Designing a minibinder against a HIT domain-containing protein

We started with a helical minibinder of 77 residues, which rested its first and fourth helices against a HIT domain-containing protein from the PVC group. Every structure and binding effect here was a prediction from computer-modelled complexes, and nothing was measured.

The target: MNDCIFCKIVKGEIPSAKVYEDEQCLAFLDIGPLSWGHTLIVPKKHYERITEMPADEVAALSSVIPKLAAAVIKATDAEGLNVLQNNGRVSGQAVPHLHVHLIPRHAGDGLGYRWNAKSYPKGEMDRYHKKILGALG

The starting binder: SPFLEKALEVLARLMAKLFGPKALEIYLAFKKNGFDYEKHKADLEALAEEFKGTKDADEFNYHMKHFLWVAEKHVEQ

This is the structural model for those sequences.
């Protein structure tokens, strides 16, 4: 995609603070970090959402997470780490090129989320269970 | 620097998509008058604030931050 900033980073047309590269993926620091050392891992091929990405390519992308996560944790003295991949603007995907976030976490860092857990109304859990099973086919 | 020109081009294409032809005035002024980091940073940040809360705000902010990072390194060198 000619207008994708991450594609241009992958091609070397614009710079990034690279930390890892292989034939299928690139990792570099997020320019708008939620915490110091916030790192992105992207496939070199342009996919917007995880539902569009072949399973074997998802596996290849995911395979680099353990070593990169360990390095990020060590470099930042993080007490925890989020591995996060957002799909769509509603979920927080700012750049429409699939990217996995590695976000260092520290006690009291203010990045905690307060997603209000809900309880299913009577019958609704069974209804959604069946709908998901039906969509899997 | 070829990186600075490319980063500006990437930002300008997004700005044209989001704000229409008037966004190109910032791009053309930047090219014509050379790099004035503090002025162009202030102009871009003001535009980002105006666009805050829209569906495209996060994408614009990311491109803006990337361009400013490239531009800052260019000035320091």
């Amino acid at each position: 995609m000619n207008d994708c900033i991450f594609c241009k980073i992958v091609k070397g047309e614009i710079p990034s603070a690279k930390v890892y590269e292989d034939e299928q993926c690139l990792a570099f620091l997020d320019i708008g970090p939620l915490s110091w050392g916030h790192t992105l891992i992207v496939p070199k091929k342009h996919y917007e959402r995880i539902t569009e990405m072949p399973a074997d390519e998802v596996a290849a992308l995911s395979s680099v997470i353990p070593k990169l996560a360990a390095a990020v944790i060590k470099a930042t003295d993080a007490e925890g780490l989020n591995v996060l991949q957002n799909n769509g603007r509603v979920s927080g995907q700012a750049v429409p090129h699939l990217h996995v976030h590695l976000i260092p976490r520290h006690a009291g860092d203010g990045l905690g989320y307060r997603w209000n857990a809900k309880s299913y109304p009577k019958g609704e859990m069974d209804r959604y269970h069946k709908k998901i099973l039906g969509a899997l086919g | 620097s070829p990186f600075l020109e490319k980063a500006l081009e990437v930002l300008a294409r997004l700005m044209a998509k989001l704000f229409g032809p008037k966004a190109l005035e910032i791009y053309l002024a930047f090219k014509k008058n050379g790099f004035d980091y503090e002025k162009h940073k202030a102009d871009l940040e003001a535009l980002a604030e105006e666009f805050k809360g829209t569906k495209d705000a996060d994408e614009f902010n990311y491109h803006m931050k990337h361009f400013l990072w490239v531009a800052e390194k260019h000035v320091e060198q």

On helix 1, the binder's F3, K6 and V10 covered a patch formed by target I5, K8, E13, I14 and P15. Helix 4 laid Y62, H63, K65, H66, W69 and V70 across a largely hydrophobic surface that included target I5, F6, P15, I31 and V95. Near the start of that helix, binder K55 and D56 faced target R89. Each trial modified the best design so far, which I'll call the incumbent, and all mutations were in the binder.

1. We began with K6E, at a helix 1 lysine that lay against target E13 and I14. The prediction was a probable wash, so the incumbent stayed. The glutamate formed a salt bridge with target K8 but also sat near the negative charge of target E13, and the two effects may have cancelled.

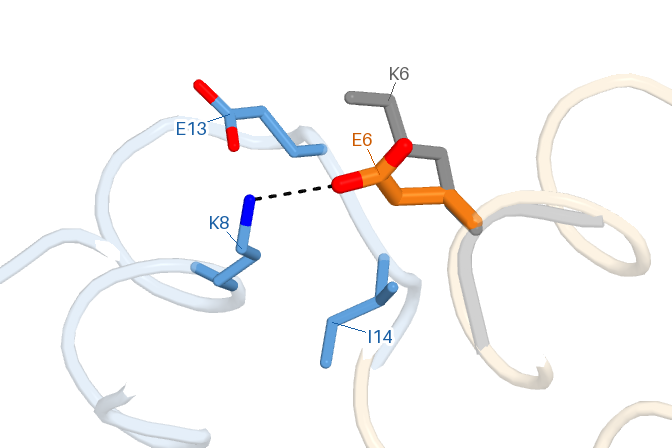
K6E is shown beside target K8, E13 and I14, with the old side chain in gray, the new one in orange and target residues in blue. These views use one predicted model apiece and draw its polar contacts as dashes; some don't hold up in repeat predictions, and the text doesn't count them.

2. Next came F3V, K6R, V10M and W69V. The first three positions covered the target patch around I14, while W69 lay on target P15, S16 and I31. This variant's predicted binding fell far short of the incumbent's. It could not be placed reliably on the target, so its contacts were unknown. Shrinking two aromatic residues plausibly cost buried surface, though no single mutation could be blamed.

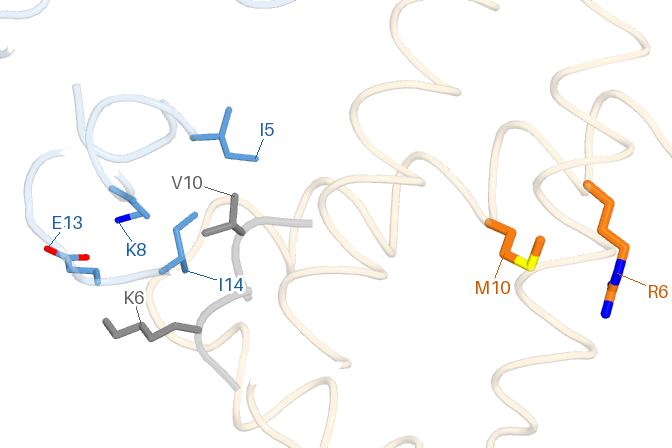
K6R and V10M are overlaid on the earlier design's pose, near target I5, K8, E13 and I14.

3. A7S changed a helix 1 alanine that only grazed target I14. With it in place, the modelled binder plausibly bound better, and it became the incumbent. The serine just brushed target I14 and P15, while the distant binder K55 gained a backbone hydrogen bond to target R89. The local contacts did not explain the gain.

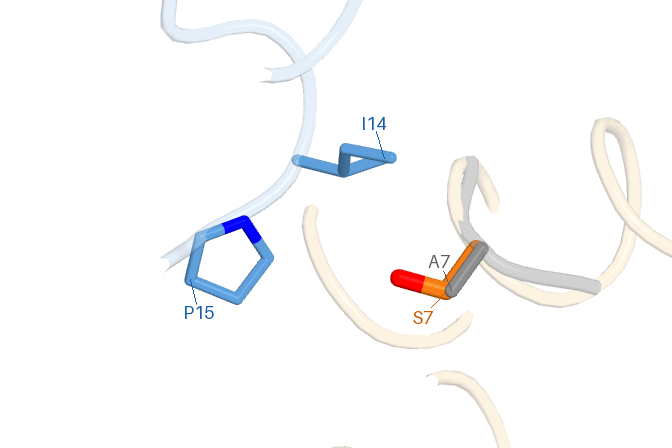
A7S is shown with target I14 and P15.

4. H63E replaced a helix 4 histidine that rested on target I5. If this mutation was applied, binding was expected to go down, so H63 stayed. The glutamate still touched I5, and binder Y62 even gained contacts with target D30 and the backbone of target I31. The likely cost was holding a charged group against a hydrophobic side chain, partly away from water.

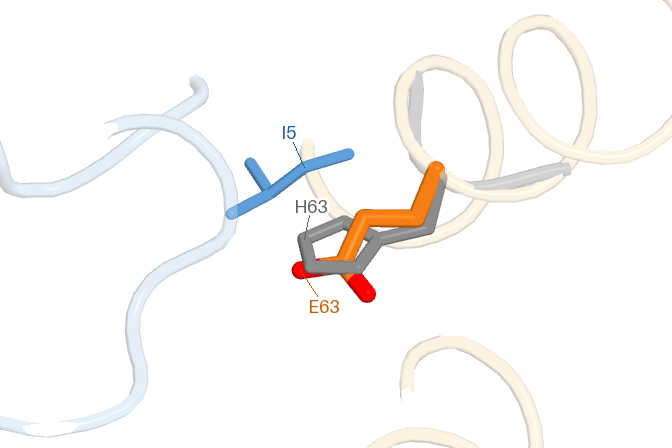
H63E is shown with target I5.

5. D58L, Y62V, W69K and V70K all fell on helix 4. D58 had touched target A94, Y62 had covered target I5, F6, I31 and V95, and W69 and V70 had shared target P15. With the incumbent as the baseline, the set sharply lowered predicted affinity and was dropped. No dependable pose emerged. Putting lysines on a nonpolar face was a plausible cause, but the effects could not be separated.

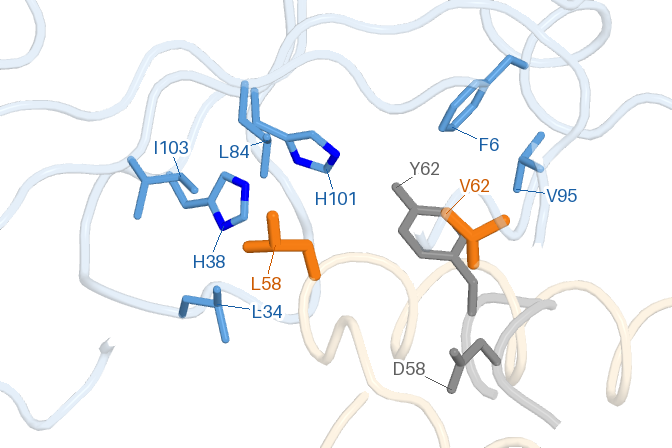
Y62V and D58L are shown with target F6, L34, H38, L84, V95, H101 and I103.

6. Then came K55Q, K65I, H66Y and W69V. K55 had made its backbone hydrogen bond to target R89, K65 and W69 had leaned on target I31, and H66 had touched target I5 and I14 while hydrogen bonding to the P15 backbone. The binder's computed hold loosened greatly, and the incumbent stood. The variant's placement was too uncertain to interpret. Every variant lacking W69 had fared badly, which suggested that the tryptophan mattered, although it was never changed alone.

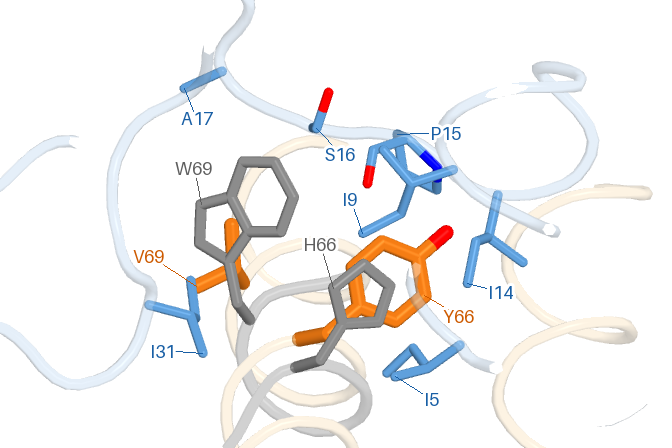
H66Y and W69V are overlaid on the earlier design's pose, near target I5, I14, P15, S16 and I31.

7. F3M changed the ring that lay over target E13, I14 and P15. The prediction was a probable impairment, and F3 stayed. Methionine reached the same residues, while binder K55 kept touching target R89 but lost its hydrogen bond. A flat, rigid ring may have suited the target's proline better than a flexible chain did.

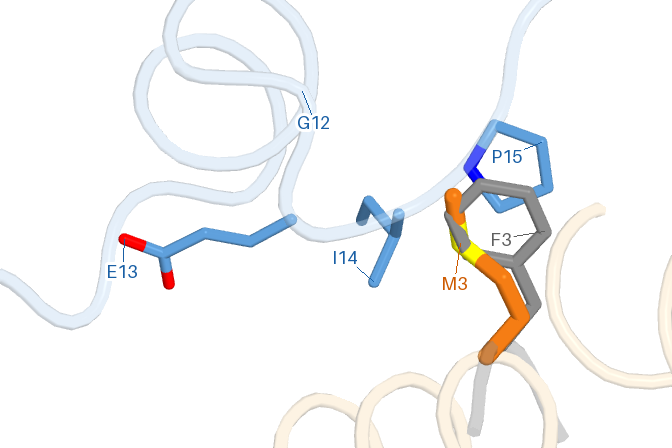
F3M is shown with target G12, E13, I14 and P15.

8. K55E reversed the charge of the loop residue that made a backbone hydrogen bond to target R89. In predicted binding, this variant far outperformed the incumbent and replaced it. E55 formed a salt bridge with R89. Helix 1 also settled differently: S7 hydrogen bonded to the backbone of target E13, and L11 met target I5 and I14, while V10 left I5. Binder D58 also left target A94. The charge pairing may have helped in this setting, but the gain could equally have come from the new seating.

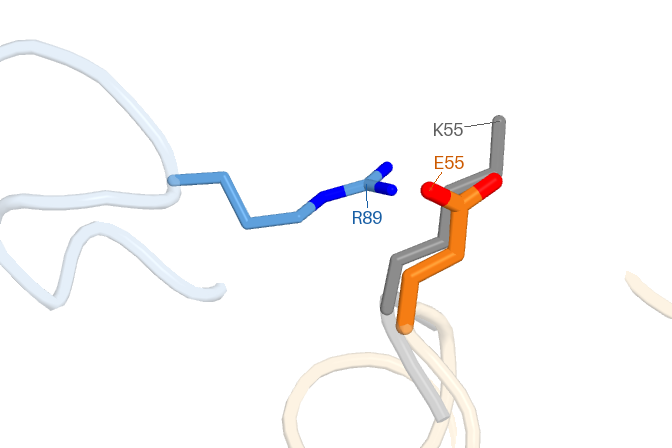
K55E is shown with target R89.

9. S7M, L14N, E55D and H66K came together. S7 and H66 had hydrogen bonded to the target backbone at E13 and P15 respectively, L14 had covered target D3, I5 and K8, and E55 had paired with target R89. With these in place, the modelled binder plausibly bound much worse, and none was kept. D55 preserved the salt bridge and K66 the backbone bond. However, M7 lost the serine's hydrogen bond, N14 bonded to the D3 backbone but left I5, and binder F3 came off target E13 and P15. I would suspect helix 1, without singling out a mutation.

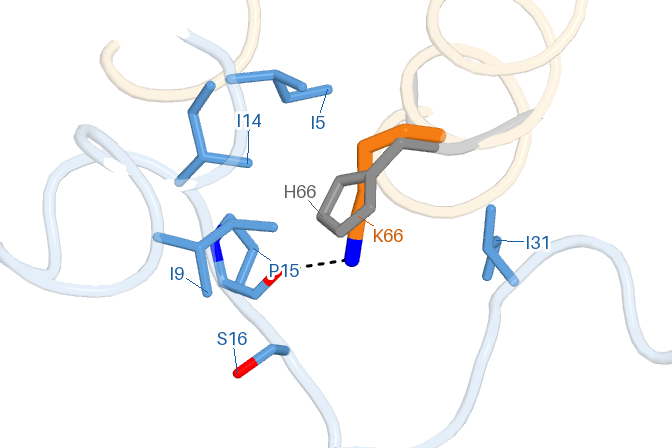
H66K is shown with target I5, I9, I14, P15, S16 and I31.

10. L11F enlarged the leucine that sat against target I5 and I14. The predicted hold on the target loosened sharply, so L11 stayed. Phenylalanine found no lasting contact with the target, and binder H66 lost touch with target I9. The ring probably did not fit the space that leucine had filled.

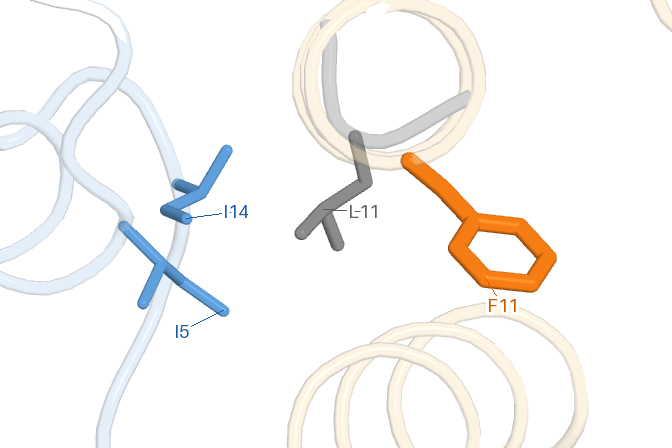
L11F is shown with target I5 and I14.

11. Next were L18K, H40F, Y62L and H74F. L18 had skimmed target D3, Y62 had rested on target F6, I31 and V95, and neither histidine had consistently reached the target. The prediction was a probable improvement, and all four entered the incumbent. K18 hydrogen bonded to the D3 backbone, L62 nestled against target I5, F6 and V95, and neither phenylalanine engaged the target. Binder H66 gained target I31, giving up target I9 and its bond to P15. Either the new polar contact or leucine's fit could have helped, but neither was isolated.

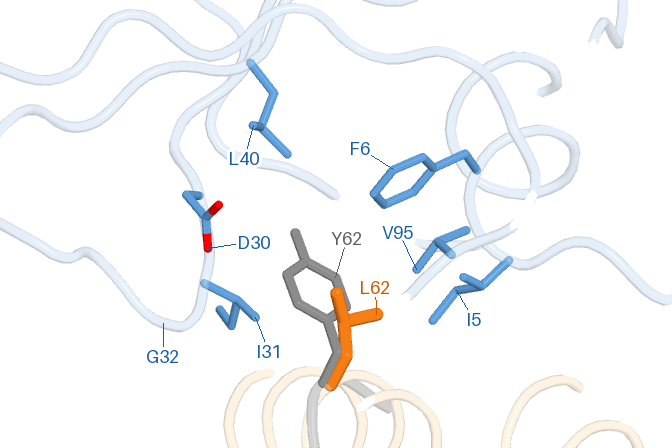
Y62L is shown with target I5, F6, D30, I31 and V95.

12. L14F replaced the helix 1 leucine lying across target D3, I5 and K8. The variant's computed binding underperformed the incumbent's by a wide margin, and it was discarded. The ring touched the same residues, but binder K18 lost its bond to D3 and binder L62 moved from target I5 to I31. The extra bulk seemed to disturb the seating of both helices.

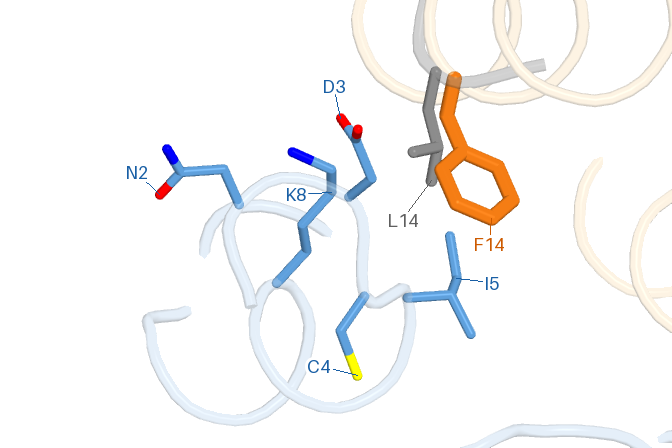
L14F is shown with target N2, D3, C4, I5 and K8.

13. K65G removed a helix 4 side chain that leaned on target I31. If it was applied, binding was expected to stay flat, so the incumbent remained. Glycine hardly reached I31, which suggested that the lysine's contact had contributed little.

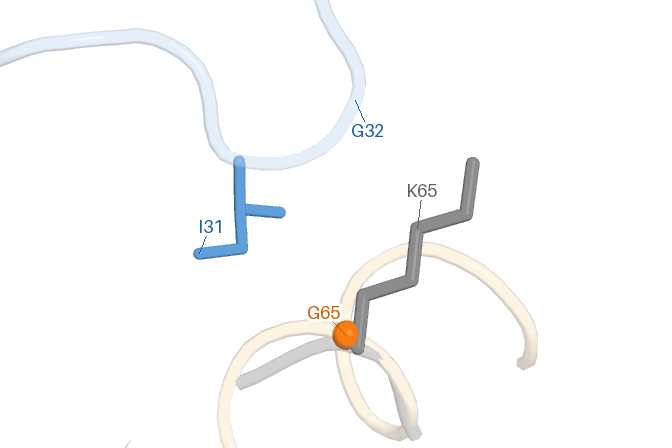
K65G is shown with target I31 and G32.

14. V10T changed a valine that touched target K8 and I14. Against the incumbent, it kept predicted affinity at about baseline and was not carried forward. Threonine made the same contacts, probably because it has nearly the same branched shape and the site could tolerate a hydroxyl.

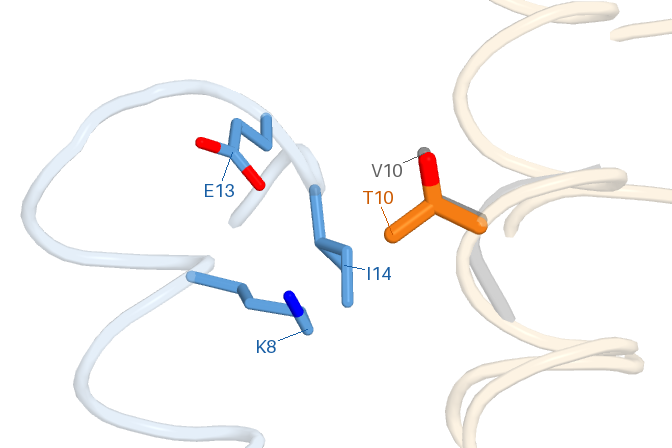
V10T is shown with target K8, E13 and I14.

15. Then came F3A, E55D, L62K and H63M. F3 had touched target P15, E55 had paired with target R89, L62 had covered target I5, F6 and V95, and H63 had also met I5. The modelled hold loosened, and the set was dropped. D55 and M63 kept their partners, but A3 no longer held contact with the target, and K62 traded the hydrophobic patch for a salt bridge with target D30. The lost nonpolar packing probably outweighed that new pair, though each mutation's share was unknown.

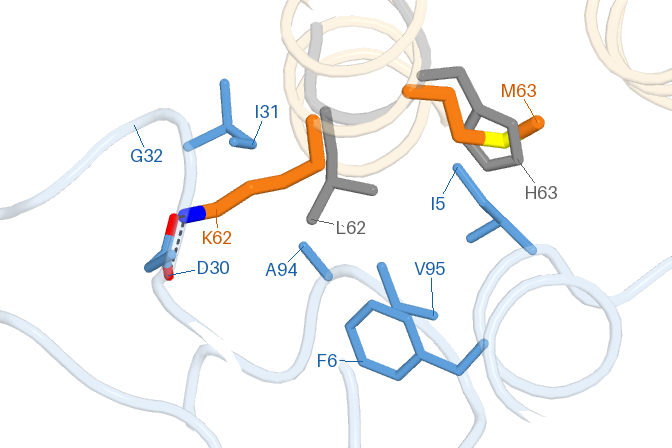
L62K and H63M are shown with target I5, F6, D30, I31 and V95.

16. E55K put the original lysine in place of the glutamate paired with target R89. The prediction was a probable wash, and E55 stayed. Lysine still lay against R89, without a salt bridge. Recall that the opposite mutation had brought a large predicted gain in trial 8. The contacts did not explain the difference, but perhaps the mutations from trial 11 had made the pose less dependent on this loop.

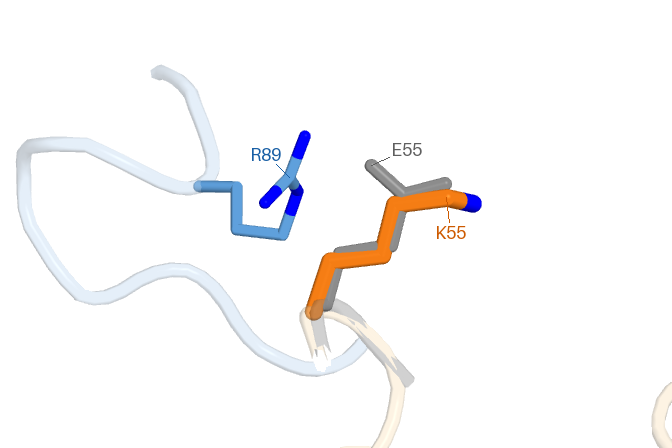
E55K is shown with target R89.

17. L14S shortened the leucine spanning target D3, I5 and K8. The variant trailed the incumbent in predicted binding and was set aside. Serine hydrogen bonded to D3 but lost the packing on I5 and K8. Together with L14F, this suggested that the site favored a hydrophobic side chain of moderate size.

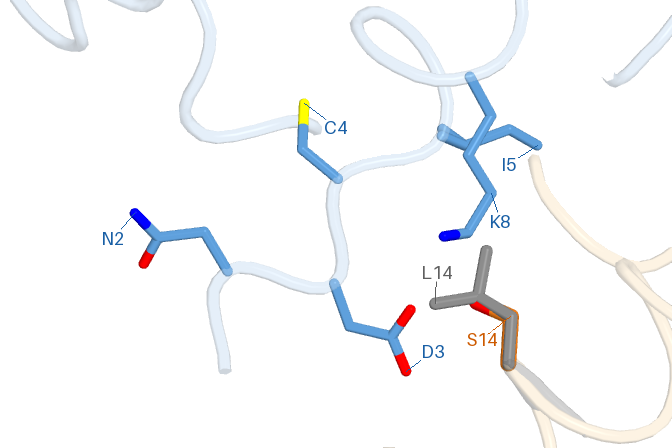
L14S is shown with target N2, D3, C4, I5 and K8.

18. L11I moved the branch point of the side chain against target I5 and I14. The binder's computed hold was essentially unchanged, and the incumbent stood. Isoleucine kept I14 and let go of I5. Unlike phenylalanine, an aliphatic residue of leucine's size apparently still fitted well enough.

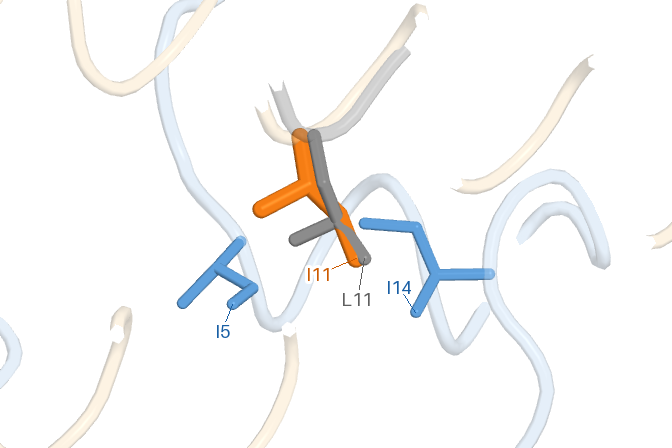
L11I is shown with target I5 and I14.

The best design overall came from trial 11 and carried A7S, L18K, H40F, K55E, Y62L and H74F. It was predicted to bind far better than the start, with a confidently modelled interface.

The final binder: SPFLEKSLEVLARLMAKKFGPKALEIYLAFKKNGFDYEKFKADLEALAEEFKGTEDADEFNLHMKHFLWVAEKFVEQ

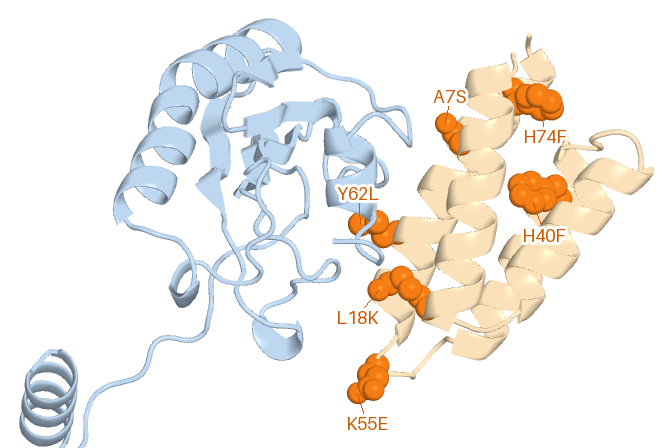
The final complex is shown with the target in pale blue, the binder in pale orange and the side chains that differ from the start as orange spheres.

So what did this target want? The predictions favored well-fitted hydrophobic cover over target I5, F6, I14, P15, I31 and V95. On the binder's helix 1, that meant phenylalanine at 3, leucine or isoleucine at 11, and leucine at 14. On helix 4, it meant histidine over glutamate at 63 and, judging only from combined mutations, leucine at 62 with H66, W69 and V70 retained.

Around that core, the favored design placed S7 against the backbone of target E13, K17 and K18 beside target D3, and E55 opposite target R89, although the value of that last charge depended on the rest of the design. Binder position 10 tolerated threonine, and 65 tolerated glycine. The predictions argued against phenylalanine at 11 or 14 and a small polar residue at 14. Less directly, they also argued against removing W69 or giving up hydrophobic packing at 62 for a salt bridge.